Side-chain swaps in a nanobody against the small subunit of 3-isopropylmalate dehydratase

The target, this subunit or possibly one domain of it: MNFKGNVWKFGDDVSTDAIIPGKYKFDTLDMDKLARHTMEGIDPNFYDKIEEGDLIVSGKNFGCGSSREQAPLVIKHSGISCVLAEGFSRIFYRNSINVGLPILEVPGISDKVEEGDNLSVDIEEGKIVNLTKDEEYKAEPLPDSMLEVLLSGGLSNYIKKHGGFEWDTK

The starting nanobody: DVQLVESGGGVVQPGGSLRLSCVASGYTISNLVMGWYRQAPGKEREKVAHIRTNGDTYYADSAKGRFTISRDESKNTVYLQMNSLRPEDTAAYYCRAHRYSSSNYYWGQGTLVTVSS

Here is the predicted structure of the unmutated complex.
Amino acid sequence: MNFKGNVWKFGDDVSTDAIIPGKYKFDTLDMDKLARHTMEGIDPNFYDKIEEGDLIVSGKNFGCGSSREQAPLVIKHSGISCVLAEGFSRIFYRNSINVGLPILEVPGISDKVEEGDNLSVDIEEGKIVNLTKDEEYKAEPLPDSMLEVLLSGGLSNYIKKHGGFEWDTK
Amino acid sequence: DVQLVESGGGVVQPGGSLRLSCVASGYTISNLVMGWYRQAPGKEREKVAHIRTNGDTYYADSAKGRFTISRDESKNTVYLQMNSLRPEDTAAYYCRAHRYSSSNYYWGQGTLVTVSS
């Protein structure tokens, strides 16, 4: 699972309200419409500017605040390929894996990468190549079980593929 | 590999119009992010517009209201309709395709647009 795209950079403590303002929550979600408001709490033009495959780079505590699954979902449906951060809130990290949004923890990434840099990311190896600066970075690898969930496109797809959560009878 | 061939450039008067075409081969454009970029003499290349795989469009501030990006999937072609052209629009115009699934970028060779009285 490899991605290449332009970096959109944010700071520390990017909350779930910054990712998707609370006023957009609905009982029945049209994800294509909701994803157009991704990151609207910080940059109201974010969705318009990004392309499928672009990346978010952020600092510490990304996804802090409420435990809403809508936050990683709108990032995924906006076309962002993955989020690279110095750290994630624990619940956002779990929810991202479960909805199939690729994430990697990358120590010191905020000091190494600038907005507009072009990155190549190998999720499986935790390898990041900065094509703009000709540098390489190493992410904390995902545990094998979480990687399998991501490669399936999220927890629901993983469960379908394996005939159940805990065992494979095929 | 995706190959891109631009056409439709030329010399026009201020206030005139041109339609640029970019014919893609080797891949279906409905699965690509297609974009137009330009580079004026002595300037860096800049994005003018893009169209995402779902059809959503983006325009740089310099292009909003004057330029329209569109695509014709039956001809595997993306267009840039340029209206109300100004001398500052003079540049080489490049088509770019971005294949998200393979993380590849593809560029055309460019087509020259000159706006002069």

The site centers on target residues Y47 to G53, which run from a helix into a loop carrying the acidic pair E51 and E52. Nearby lie helical R36 and the N-terminal stretch around K4, on a strand. The nanobody approaches with all three CDRs and framework residue K47. Numbering is sequential along each chain and follows no antibody scheme. Every structure and binding outcome here is computed, with no measurement behind it. Each variant is built on, and compared with, the running best.

1. R96H, in CDR3, is predicted to be strongly deleterious. The arginine forms a salt bridge with target E51, whereas the variant has no reliable placement on the target. Histidine is shorter and mostly uncharged, so it probably cannot supply the reach and charge that this carboxylate favors.

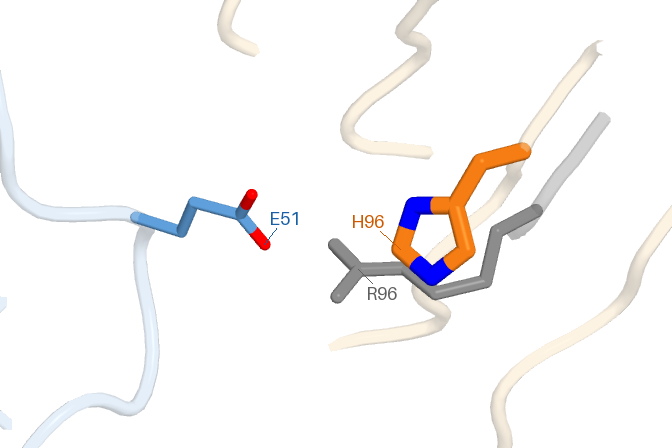
R96H beside target E51, with the old side chain gray, the new one orange and target residues blue. These views use one predicted model apiece and draw its polar contacts as dashes; a bond that most other predictions lack is treated as absent in the text.

2. H50I and T53H in CDR2, with H98Y and Y100F in CDR3, give a far poorer predicted binder. In the starting design, H50 rests against target E51, T53 and H98 hydrogen-bond to E52 and E51 respectively, and Y100 lies against F3, E52, G53 and S81. The variant's binding mode is uncertain. Disturbing the polar partners of the acidic pair may be costly, but no single swap can be blamed.

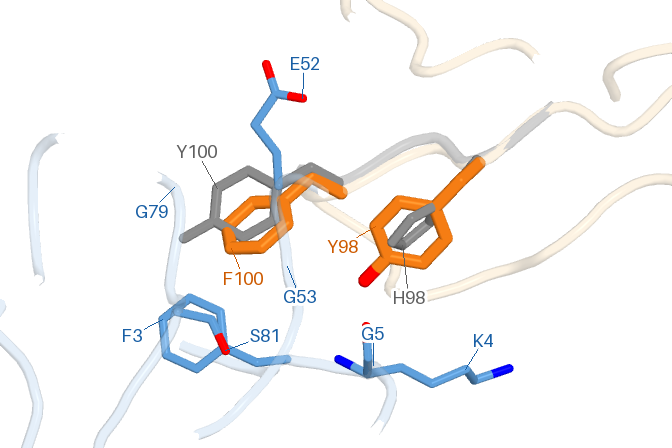
Y100F and H98Y laid onto the earlier pose, near target F3, K4, E52 and G53.

3. D56N, in CDR2, is expected to reduce affinity. The aspartate makes a salt bridge with target R36 and a hydrogen bond with Y47; with asparagine, the complex cannot be modelled with confidence. The amide keeps nearly the same shape and can still hydrogen-bond, which points to the negative charge as the useful feature.

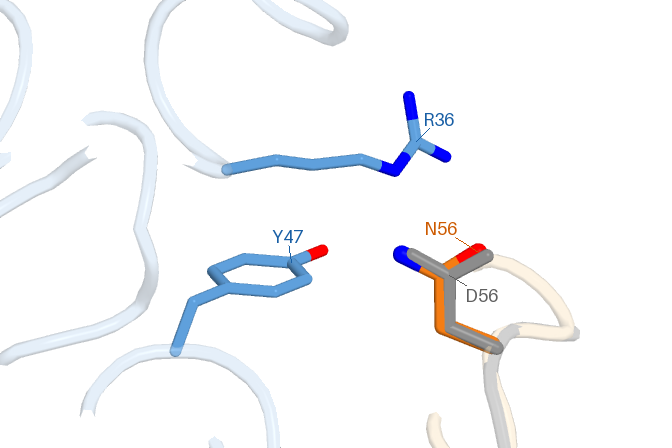
D56N laid onto the earlier pose, with target R36 and Y47.

4. Combining Y58R in CDR2 with H98E, S103I and Y105L in CDR3 is expected to reduce affinity sharply. Binder Y58 lies across target D48 and K49, while S103 and Y105 lean on K4, the serine also bonding to the target backbone. No dependable pose emerges for the variant. One plausible problem is that H98E replaces a hydrogen-bond partner of target E51 with a like charge.

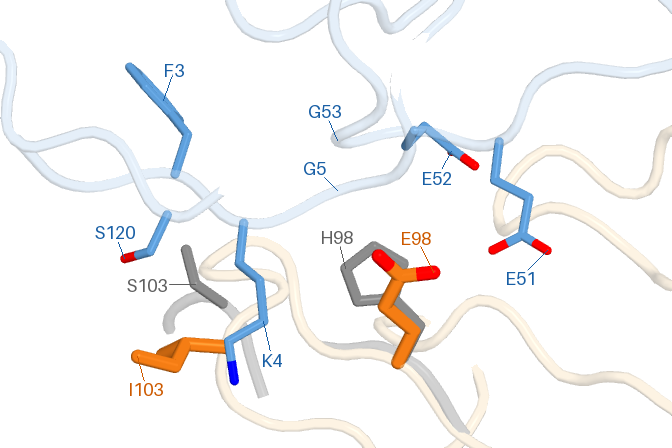
S103I and H98E laid onto the earlier pose, near target F3, K4, E51 and E52.

5. Y58K, R96H, H98E and Y105E together are predicted to be highly deleterious. The swaps remove the aromatic rings against target D48, K49 and K4, along with the arginine paired to E51, and leave the docking unresolved. R96H is already costly alone, so this says little about the other three.

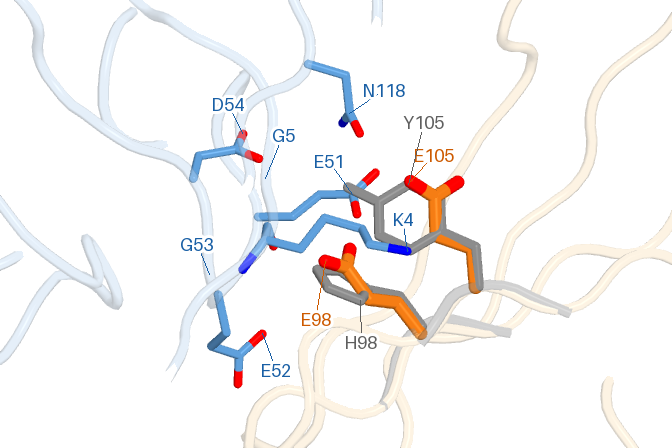
H98E and Y105E laid onto the earlier pose, near target K4, E51, D54 and N118.

6. N104D, in CDR3, is expected to enhance affinity greatly, and becomes the running best. Neither side chain holds a steady contact with the target. Elsewhere, binder D56 settles against target Y47, while T53 loses its packing with E52, and Y100 draws away from F3 and G53. These shifts do not explain the gain; an effect on loop conformation or longer-range electrostatics is possible.

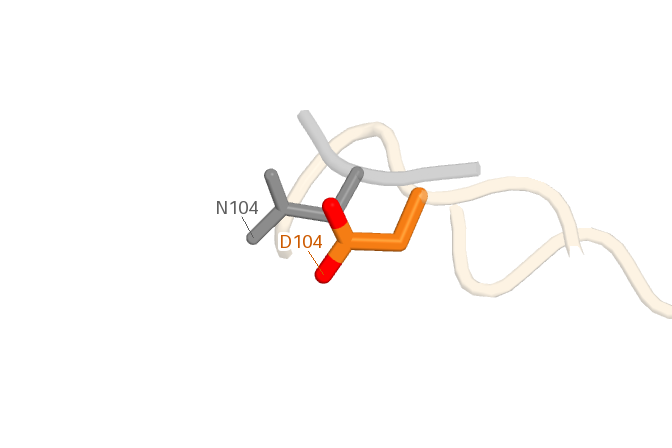
N104D, with no target residue close enough to be drawn.

7. With V33I in CDR1, N54H and Y58F in CDR2, and R96L in CDR3, the nanobody is a much poorer predicted binder. In the running best, V33 touches target E51, N54 hydrogen-bonds to Y47, Y58 covers D48 and K49, and R96 pairs with E51. The variant finds no convincing orientation. Leucine cannot form a salt bridge, making R96L a natural suspect, though it is not isolated here.

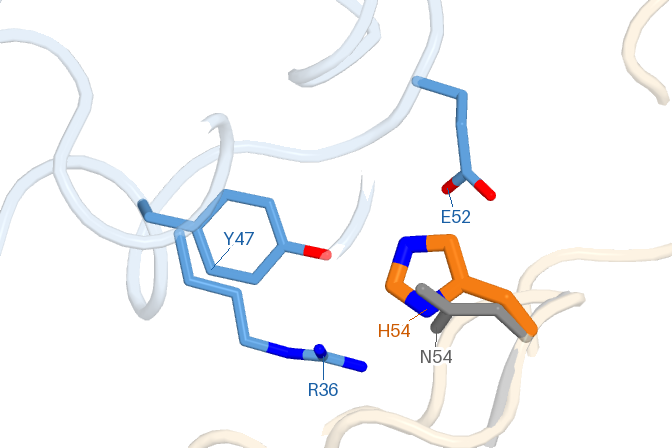
N54H laid onto the earlier pose, with target R36, Y47 and E52.

8. V33I alone is predicted to be neutral, and is not carried forward. Valine touches target E51, and the slightly larger isoleucine reaches E52 as well. There seems to be room for the added carbon but little reward for it, which suggests that the previous variant's loss comes from its other swaps.

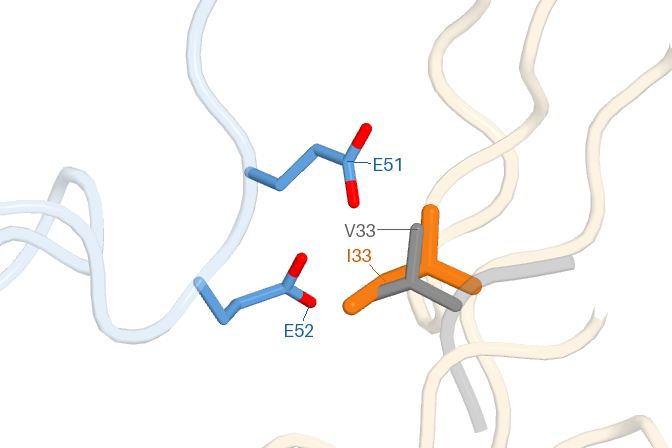
V33I beside target E51 and E52.

9. V33T, R52L in CDR2, D56N and S103D are together expected to weaken binding considerably. Binder R52 forms a salt bridge with target E52 and bonds to the backbone at Y47 and S78, none of which a leucine side chain can do. D56N again removes the charge facing R36, and the other swaps alter contacts with E51 and K4. With the variant's placement uncertain, their shares cannot be separated.

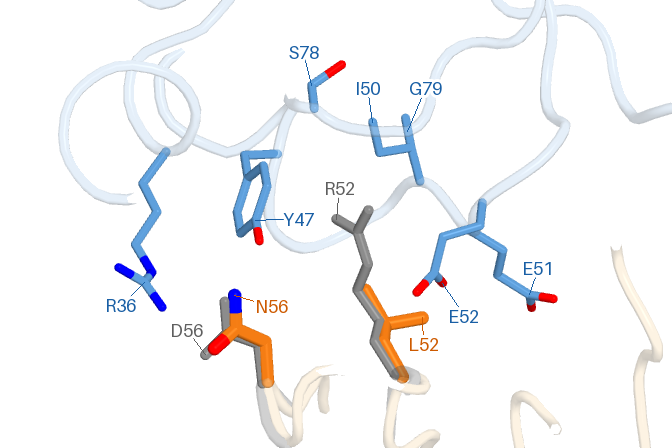
R52L and D56N laid onto the earlier pose, near target R36, Y47, E52 and S78.

10. The set H50N, R52F, H98N and S103W yields a far poorer predicted binder. The histidines it replaces hydrogen-bond to the target's D48 backbone and E51 side chain, and asparagine may be too short to do the same. Bulky rings also displace the polar groups bonded to the backbone at Y47, S78 and K4. These remain guesses, since no trustworthy complex results.

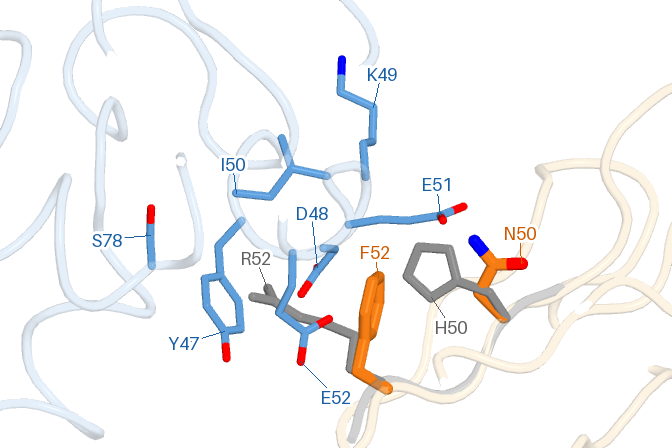
R52F and H50N laid onto the earlier pose, near target Y47, D48, E51 and E52.

11. S103G is predicted to be beneficial, and joins N104D in the running best. Serine sits against target K4 and bonds to its backbone, whereas glycine only grazes it. Neighboring binder D104, however, now forms a salt bridge with K4. The space or flexibility that glycine provides probably lets the charges meet, outweighing the lost hydrogen bond.

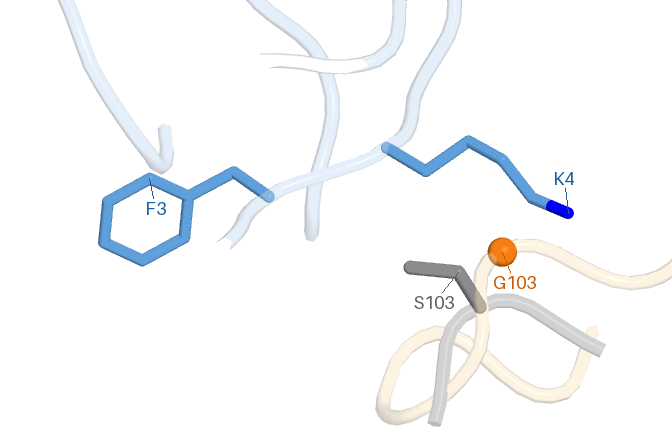
S103G beside target F3 and K4.

12. V33D, Y58F, D104E and Y105H make a combination predicted to be severely deleterious. V33D puts a carboxylate where valine touches target E51, inviting repulsion, and D104E lengthens the partner of K4. The tyrosines meet target D48 and K49 at position 58 and, faintly, N6, E51, D54 and N118 at 105. The variant cannot be placed reliably, and the cause stays open.

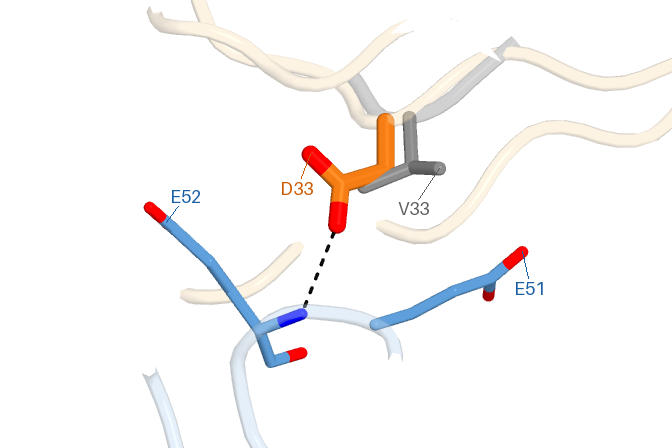
V33D beside target E51 and E52.

13. Rewriting CDR3 with H98R, S101K, S102G and G103S is expected to reduce affinity greatly. The nanobody adopts a different pose. Binder R98 gives up the histidine's bond to target E51, instead pairing with E52 and bonding to the backbone at Y47 and S78. K101 brushes target D48 to I50, G102 makes a backbone hydrogen bond with D48, and S103 lies against Y47. CDR3 thus takes over the patch that binder R52 occupied, and its plausible new contacts apparently do not compensate for the original arrangement.

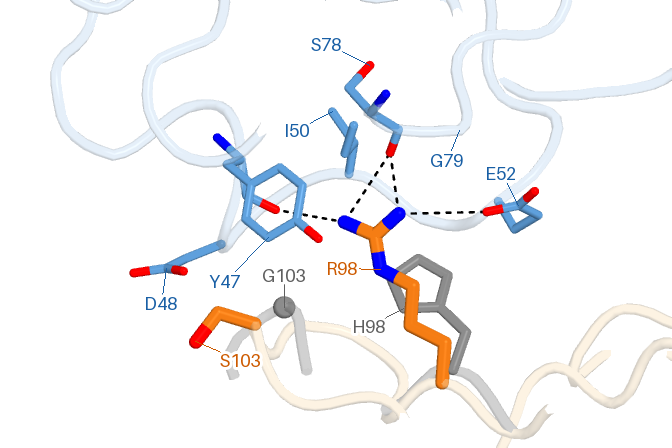
H98R and G103S, with the old binder laid onto the new pose, near target Y47, D48, E52 and S78.

14. G103H gives a poorer predicted binder. Where glycine scarcely meets the target, histidine nestles against F3 and K4 and bonds to the K4 backbone, but binder D104 loses its salt bridge with K4. This mirrors variant 11: the charge pair appears to be worth more than direct contact from position 103.

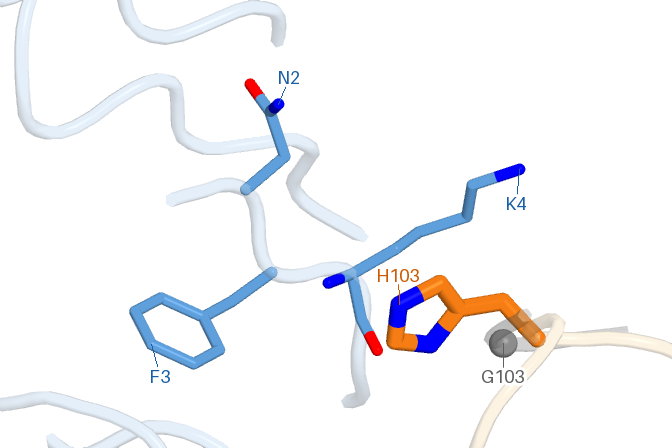
G103H beside target N2, F3 and K4.

15. A large drop in predicted affinity follows V33Y, R96L, Y100K and S102T. The swaps put a big ring at valine's contact with target E51, remove the arginine paired with E51, take the tyrosine off E52 and enlarge a residue skimming K4. No credible docking results. Crowding and lost charge around E51 are likely contributors, though neither is isolated.

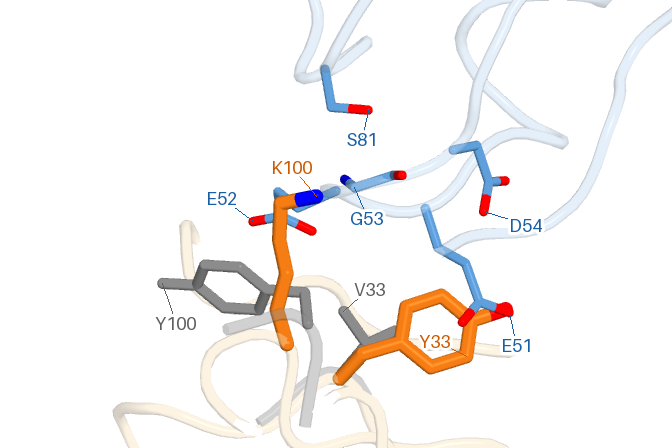
Y100K and V33Y laid onto the earlier pose, near target E51, E52, G53 and D54.

16. T28P and I29V in CDR1, together with R52K and R99D in CDR3, are expected to enhance affinity, and all four are kept. Positions 28, 29 and 99 have no lasting target contact before or after. In CDR2, K52 bonds to the target backbone at Y47 and I50, giving up the arginine's salt bridge with E52 and its bond to S78. That salt bridge is evidently dispensable in this setting, but the gain could come from the lysine, from loop shape or from both.

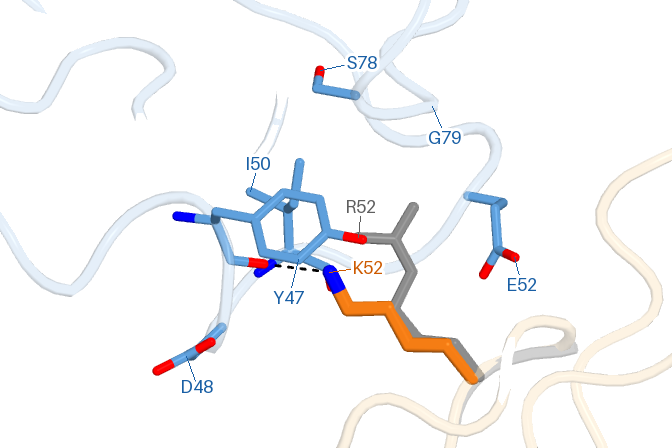
R52K near target Y47, I50, E52 and S78.

The best design overall is variant 16, carrying T28P, I29V, R52K, R99D, S103G and N104D. It is a far better predicted binder than the start, with a confidently modelled interface.

Its sequence: DVQLVESGGGVVQPGGSLRLSCVASGYPVSNLVMGWYRQAPGKEREKVAHIKTNGDTYYADSAKGRFTISRDESKNTVYLQMNSLRPEDTAAYYCRAHDYSSGDYYWGQGTLVTVSS

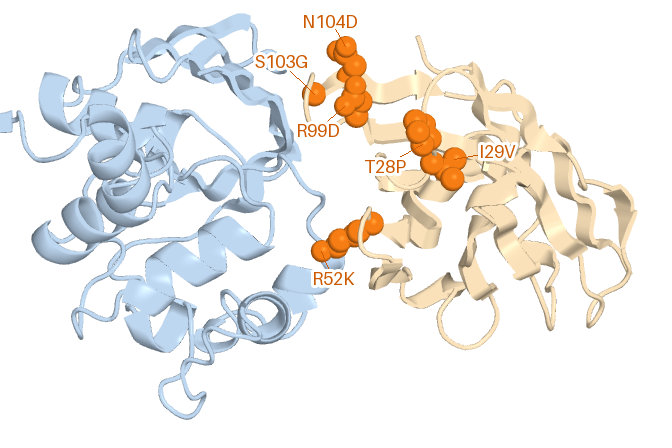
The whole final complex, with the target pale blue, the binder pale orange and side chains that differ from the start as orange spheres.

For this target, the predictions favor matched charges around the acidic loop. Target E51 takes salt bridges from binder R96 and K47, a hydrogen bond from H98, and contact from H50 and a compact aliphatic residue at 33, either valine or isoleucine. Target E52 is held by binder T53 and Y100. Target R36 wants an acid at 56, and K4 pairs with aspartate at 104, seemingly helped by glycine at 103. Single swaps support the choices at 56, 96, 103 and 104 most directly.

Along target Y47 to I50, the favored design offers hydrogen bonds from H50, K52 and N54, and the ring of Y58 against D48 and K49, although none of these is tested alone. The predictions argue against neutralizing 56 or 96, and against side chains at 103 that separate D104 from target K4. More tentatively, since the evidence comes from combined swaps, they disfavor acids facing target E51, hydrophobic residues at 52 and CDR3 changes that shift the pose.